Side-chain swaps in a minibinder against FlgN

The binder covers a helical surface of the flagellar protein FlgN from Eubacteriales, where aromatic and aliphatic side chains lie among polar and charged ones. It is an 81-residue minibinder that meets this surface with its second and third helices and nearby loops. All structures and changes in binding described here are computed predictions, not measurements.

Target sequence: MRSNRQDRCEGMPMNSNNSVYVRMMVDVLKRKEKILQQILEQTKEQEVILKQEDVDYDRFQELLDEKGRQIDELNQIDEGFDALFKKVEKEITVHKKNYLTEIVTMQKLISAVSDLGLRIQALEAQNSERFKIYLASKRKQIHDYHVNSQTASRYYQNMANSHRPEQSYYFNEKQ

Starting binder: MTKEELLEAAKELKKAFEEEIDEDDEPEIVALMKRTLEFAKKAVEVVKALKGNSFSYEEQIKFLEALIKQVYIIFKILFGN

Co-folded model of the target and the binder:
Amino acid sequence: MRSNRQDRCEGMPMNSNNSVYVRMMVDVLKRKEKILQQILEQTKEQEVILKQEDVDYDRFQELLDEKGRQIDELNQIDEGFDALFKKVEKEITVHKKNYLTEIVTMQKLISAVSDLGLRIQALEAQNSERFKIYLASKRKQIHDYHVNSQTASRYYQNMANSHRPEQSYYFNEKQ
Amino acid sequence: MTKEELLEAAKELKKAFEEEIDEDDEPEIVALMKRTLEFAKKAVEVVKALKGNSFSYEEQIKFLEALIKQVYIIFKILFGN
């Protein structure tokens, strides 16, 4: 009667709940590493997009949206890791020698995750700077348009001060 | 969590490892503790390098928070806290 519940789980051959939970902690860190590898590749694609003369904003936004969903999954993974640790905290801390392989693997995975995060952060910083340079160029185009509008405004001020107006391009938008 | 709070958390974790490592412990445990300490040091550097003007600043904050917690979990395992 009681043994039938376990057969429905599949893919978990371990008989000890503690060993299963510790292995699951390793597995969720492996999944975290995989997701960060995907985010790194997407961030590299964003770098390529921002290096183009014509920035494909639709594709850039698609990548932002996908990265957002993957970050939500990372948050769920991190919550799952915390929950698994709480289930095995006493066992793994008191009997750590029984789990040295898993502890070493987790430390290596946390190291790999940190390195991926550092690489992503560096690319995000570069992408942010490229985006700011692009916006500054676009603001220069708007600024040059605004300077032309101020020239027309100066003609208005000359008229208001009884100075003879030399140009009335403000009304005709002549270039 | 703010960048300043993360930095404090990372520094406290580094300090906790520095204070708890016992060179007379089993060699495999000492080696693991020292590797994890180098990690806590790196976490401090990563938090210091975080720039507020990046595209994903808030996501980077959440990532670093989770990373620090996971390094702290390794600390708790190794020192029984």
């Amino acid at each position: 009667m009681r043994s039938n519940r376990q057969d429905r789980c599949e893919g978990m051959p371990m008989n000890s709940n503690n060993s299963v939970y510790v292995r699951m902690m390793v597995d969720v860190l492996k999944r975290k590493e995989k997701i960060l590898q995907q985010i790194l590749e997407q961030t590299k694609e964003q770098e390529v997009i921002l290096k183009q003369e014509d920035v494909d904003y639709d594709r850039f936004q698609e990548l932002l949206d996908e990265k957002g969903r993957q970050i939500d999954e990372l948050n769920q993974i991190d919550e799952g890791f915390d929950a698994l640790f709480k289930k095995v905290e006493k066992e793994i801390t008191v009997h750590k020698k029984n789990y040295l392989t898993e502890i070493v693997t987790m430390q290596k995975l946390i190291s790999a995750v940190s390195d991926l995060g550092l690489r992503i952060q560096a690319l995000e910083a570069q992408n942010s700077e490229r985006f700011k340079i692009y916006l500054a160029s676009k603001r220069k185009q708007i600024h040059d348009y605004h300077v032309n509008s101020q020239t027309a405004s100066r003609y208005y001020q000359n008229m208001a001060n009884s100075h003879r107006p030399e140009q009335s391009y403000y009304f005709n938008e002549k270039q | 969590m703010t960048k300043e709070e993360l930095l404090e958390a990372a520094k406290e974790l580094k300090k906790a490892f520095e204070e708890e490592i016992d060179e007379d412990d089993e060699p495999e445990i000492v080696a693991l503790m020292k590797r994890t300490l180098e990690f806590a040091k790196k976490a401090v550097e990563v938090v210091k390098a975080l720039k507020g003007n990046s595209f994903s600043y808030e996501e980077q904050i959440k990532f670093l928070e989770a990373l620090i917690k996971q390094v702290y979990i390794i600390f708790k395992i190794l020192f029984g806290n």

Each variant makes one swap in the incumbent, the best design so far, and is compared with it. A swap is carried forward only when its variant becomes the incumbent.

1. K62R is predicted to be tolerated, with no gain, so the starting design stays. Lys62, on binder helix 3, only grazes the target's Asn75, and arginine does the same. One long, positive side chain replaces another at a marginal contact.

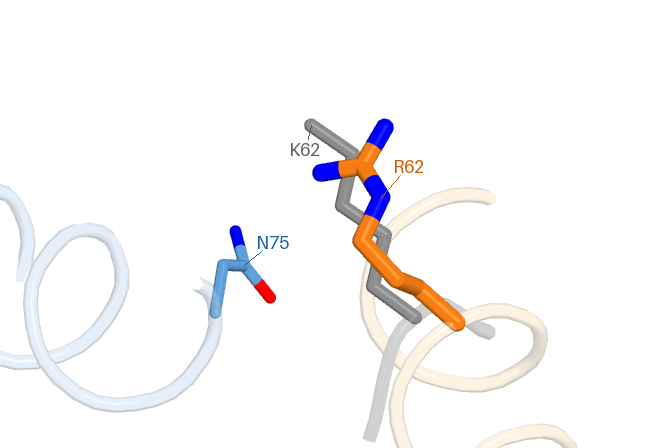
K62R beside target Asn75, with the old side chain in gray, the new one in orange and target residues in blue. The close-ups each come from a single predicted structure, whose polar contacts are dashed; the description keeps to bonds found in a majority of the models.

2. N81G ranks about level with the incumbent and is not kept. Asn81, the binder's last residue, has no lasting contact with FlgN, while glycine just brushes the target's Thr93. There appears to be little here to lose.

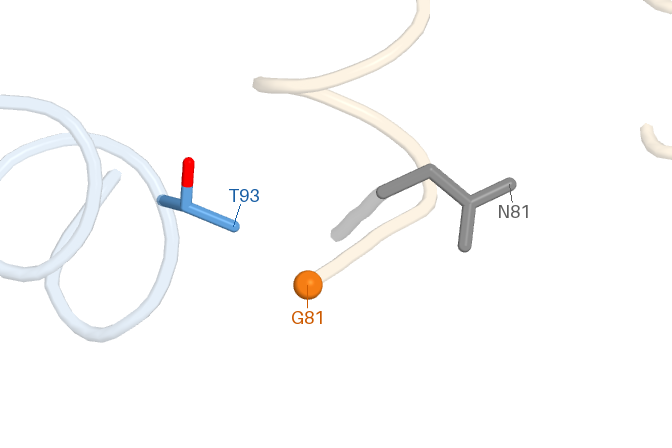
N81G near target Thr93.

3. I77L gives a poorer predicted binder. On helix 3, either side chain rests against the target's Phe85, Ile92 and Ile103. The binder's Leu78 even gains contact with target Ile103 and a backbone hydrogen bond to target Lys96. The contacts do not explain the loss, though isoleucine's branching may fit this hydrophobic patch better.

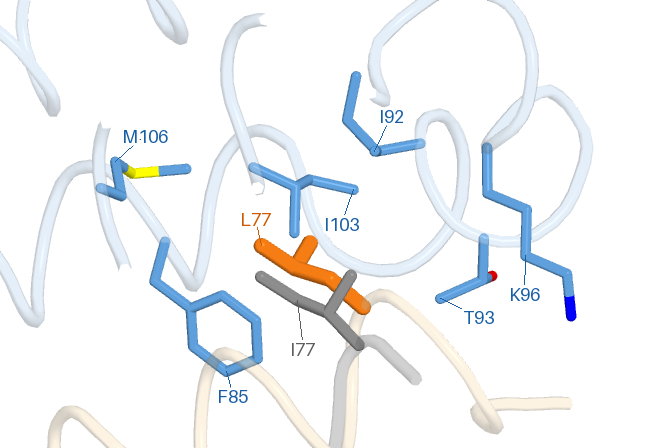
I77L among target Phe85, Ile92, Lys96 and Ile103.

4. F55L leaves predicted binding about the same, and the incumbent stands. The loop residue Phe55 lies against the target's Phe60, Ser128 and Phe131, whereas leucine finds no consistent partner. The binder's Lys62 settles onto target Asn75, which may offset part of that loss.

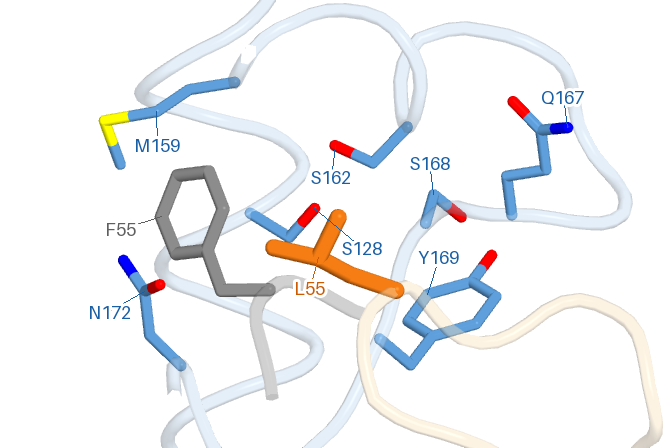
F55L with nearby target residues, including Ser128, Met159 and Tyr169.

5. E26W is predicted to be damaging. Glu26, in a binder loop, forms a salt bridge with the target's Lys97, and the uncharged tryptophan makes no stable contact in its place. The binder also shifts: its Ile74 reaches target Met106, but helix 2 loses contact with target Ser111 and Leu118 and its salt bridge to Asp115. The glutamate may help hold the whole binder in position.

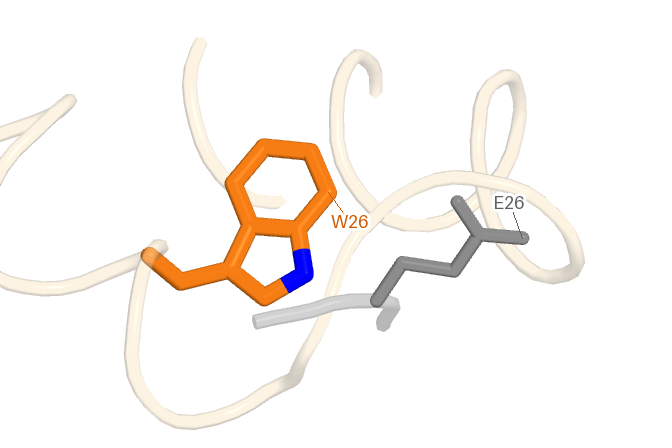
E26W, with the old binder laid onto the new pose and no target residue close enough to draw.

6. I77E ranks far worse. The variant cannot be placed reliably on FlgN, so its contacts are unknown. The likely cause is the cost of burying a charge against the target's Phe85, Ile92 and Ile103. Taken with the leucine variant, this suggests that the site is sensitive to both polarity and shape.

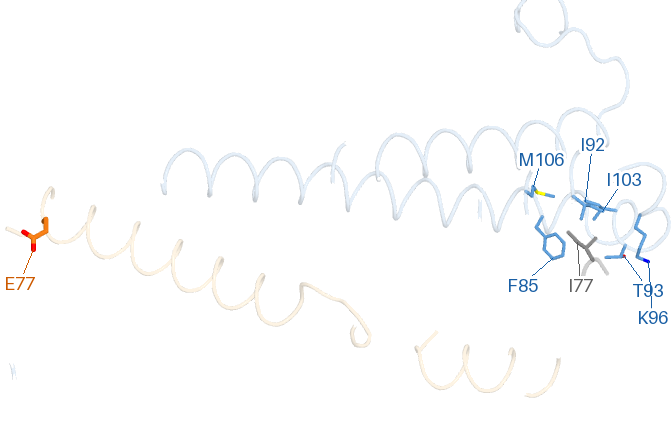
I77E laid onto the earlier design's pose, among target Phe85, Ile92 and Ile103.

7. N53D is predicted to be advantageous, and this variant becomes the incumbent. The loop residue keeps its backbone hydrogen bond to the target's Ser128 and now also lies against target His163, while the binder's Phe39 loses contact with target Ser111. Aspartate adds a negative charge with little change of shape, which may suit the target's nearby Lys132, although target Glu129 is close too.

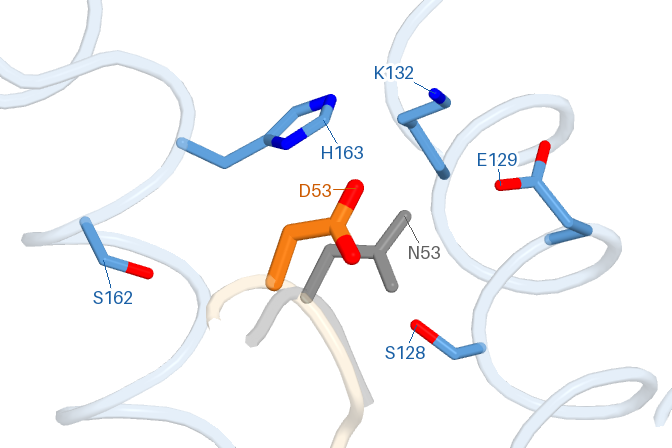
N53D near target Ser128, Glu129, Lys132 and His163.

8. D53S, at the same position, ranks worse, so aspartate stays. Serine holds neither the hydrogen bond to target Ser128 nor the contact with target His163. The binder's Phe55 trades Ser128 for Ile71 and Glu124 on the target, and its Phe39 regains target Ser111. A short, neutral side chain seems less able to keep this loop seated.

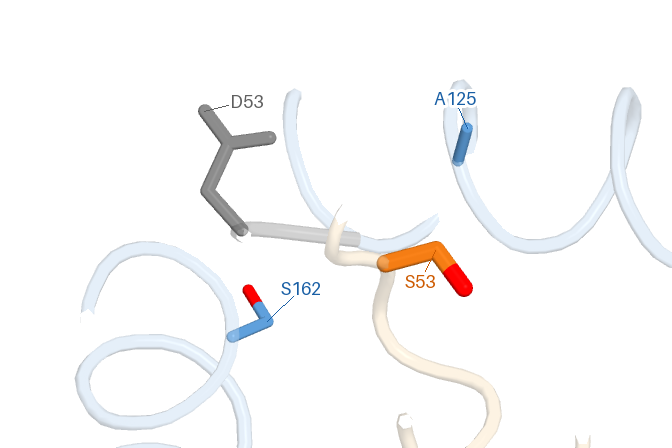
D53S near target Ala125 and Ser162, with the old binder laid onto the new pose.

9. F55W is a poorer predicted binder. In the incumbent, Phe55 nestles among the target's Asn127, Ser128, Phe131 and Met159. Tryptophan lies against target Ile120 and Glu124 instead, and binder Phe39 again picks up target Ser111. Since leucine was tolerated earlier without lasting contacts, the trouble is more plausibly the larger ring's bulk than the loss of the old partners.

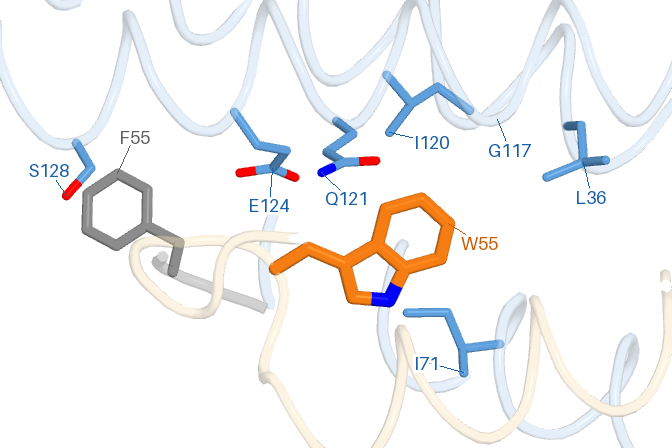
F55W with target residues including Ile120, Glu124 and Ser128.

10. R35K makes no clear difference to predicted binding and is left behind. Arg35, on helix 2, donates a hydrogen bond to the target's Gln107, which lysine scarcely reaches. That bond appears to contribute little, perhaps because water can satisfy both partners.

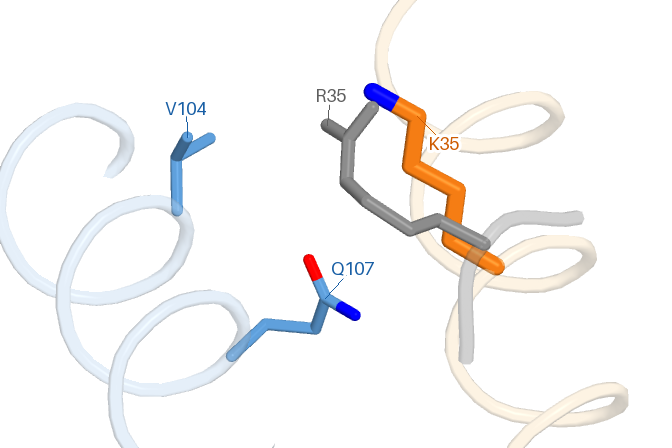
R35K beside target Val104 and Gln107.

11. S54L ranks worse. The loop residue Ser54 only skims the target's Ser128, and leucine makes no persistent contact. The binder moves, however, parting its Phe39 from target Ile110 and its Phe55 from target Ser128. A bulky hydrophobic side chain may disturb the loop even at a position that has little contact with the target.

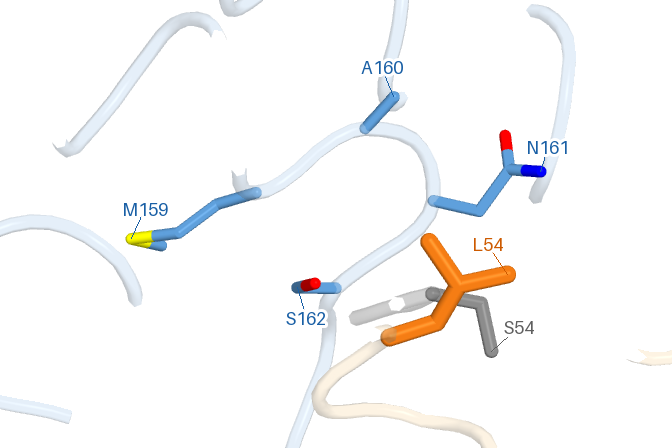
S54L near target Met159, Ala160, Asn161 and Ser162, with the old binder laid onto the new pose.

12. F39N yields a far better predicted binder, which takes over as the incumbent. Phe39, on helix 2, lies against the target's Ile110 and Ser114. Asparagine keeps the Ile110 contact and adds a hydrogen bond to the backbone of target Gln107. Hydrogen bonds also appear from the binder's Phe55 backbone to target Ser128 and from its Gln60 to target Gln121. This partly polar patch probably suits a small amide better than a large ring, which may also have hindered the fit elsewhere.

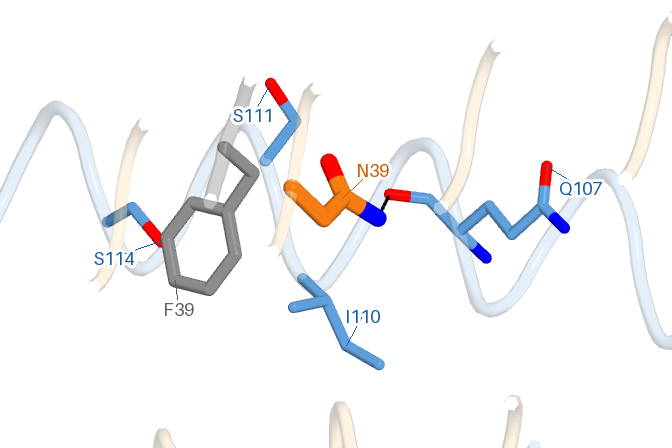
F39N among target Gln107, Ile110, Ser111 and Ser114.

13. S56G ranks better and is carried forward. Ser56, in the loop before helix 3, forms a hydrogen bond with the target's Glu124, whereas glycine only brushes target Tyr170 and Phe171. The binder's Leu50 now meets target Gln121 and bonds to it through the Leu50 backbone, and the backbone of binder Asp53 bonds to target Ser128. The hydrogen bonds just gained by Phe55 and Gln60 disappear. Glycine's wider range of backbone angles may let the loop settle more comfortably.

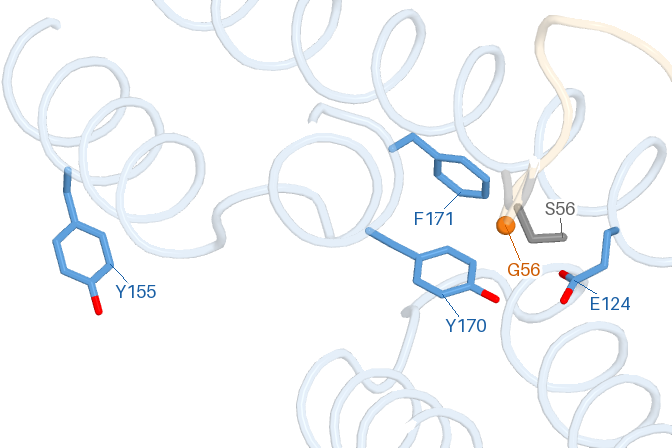
S56G near target Glu124, Tyr155, Tyr170 and Phe171.

14. L64V is predicted to be neutral and is not adopted. Leu64, on helix 3, has no regular partner on FlgN, and valine only just reaches target Gln121. The binder's Leu50 lets go of Gln121, and the backbone hydrogen bond to target Ser128 passes from binder Asp53 to Phe55. These loop arrangements seem roughly equivalent, so the particular bonds gained with Gly56 may not explain its benefit.

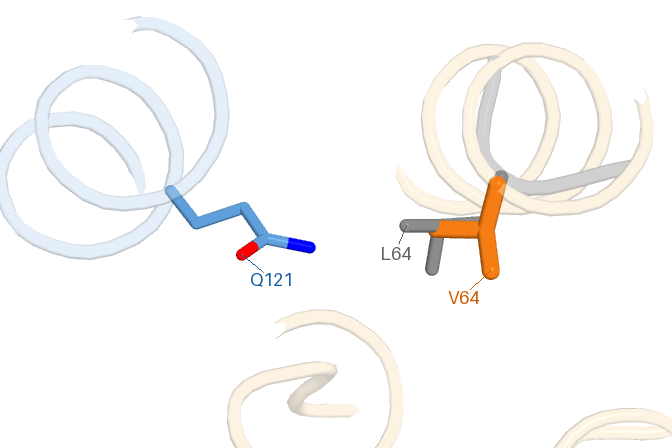
L64V beside target Gln121.

15. R35N ranks about the same, leaving the incumbent in place. Arginine and asparagine both lie against the target's Gln107 and form a hydrogen bond with it. Together with the lysine variant, this suggests that binder position 35 accepts polar side chains of differing length and charge.

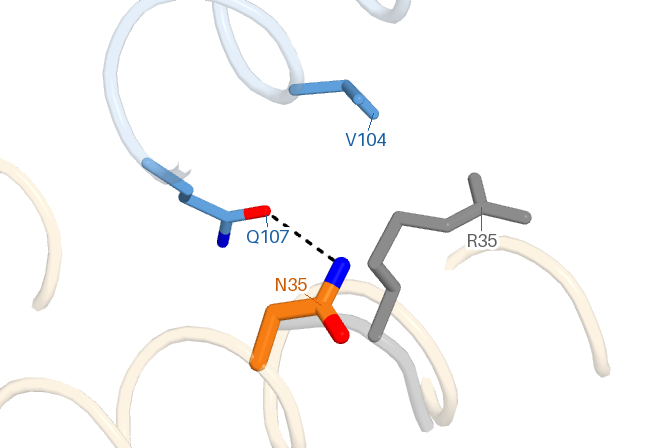
R35N beside target Val104 and Gln107.

The best design overall is F39N+N53D+S56G. It is a far better predicted binder than the starting design, and its interface is modelled with confidence.

Final binder: MTKEELLEAAKELKKAFEEEIDEDDEPEIVALMKRTLENAKKAVEVVKALKGDSFGYEEQIKFLEALIKQVYIIFKILFGN

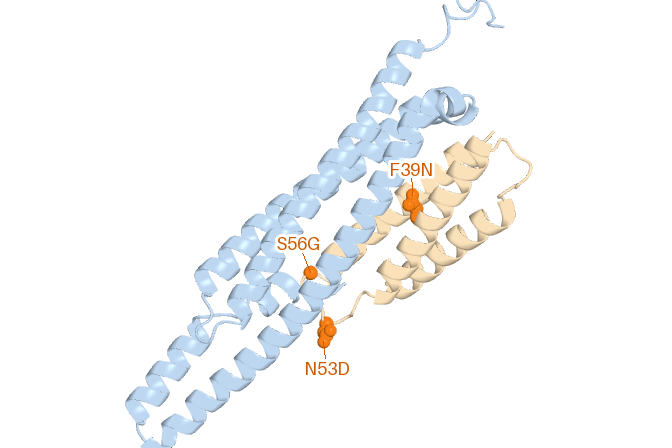
The final complex, with the target in pale blue, the binder in pale orange and the side chains that differ from the start as orange spheres.

The predictions favor a binder that lays hydrophobic side chains along helix 3. Isoleucine is the best of the residues tried at position 77, facing the target's Phe85, Ile92 and Ile103. The binder's Phe63, Ile73 and Ile74 extend that nonpolar face, and its Gln70 bonds to target Lys32 and Asp78, though none of these four was varied. On helix 2, the largest predicted gain comes from a small amide at position 39 that can reach the backbone of target Gln107.

In the binder's loops, the predictions favor glutamate at 26, opposite target Lys97, and aspartate at 53, which forms a salt bridge with target Lys132 in the final design. They also favor small residues at 54 and 56 and nothing bulkier than phenylalanine at 55. Binder positions 35, 62, 64 and 81 are indifferent to the swaps tried. The choices to avoid are glutamate or even leucine at 77, tryptophan at 26 or 55, serine at 53 and leucine at 54.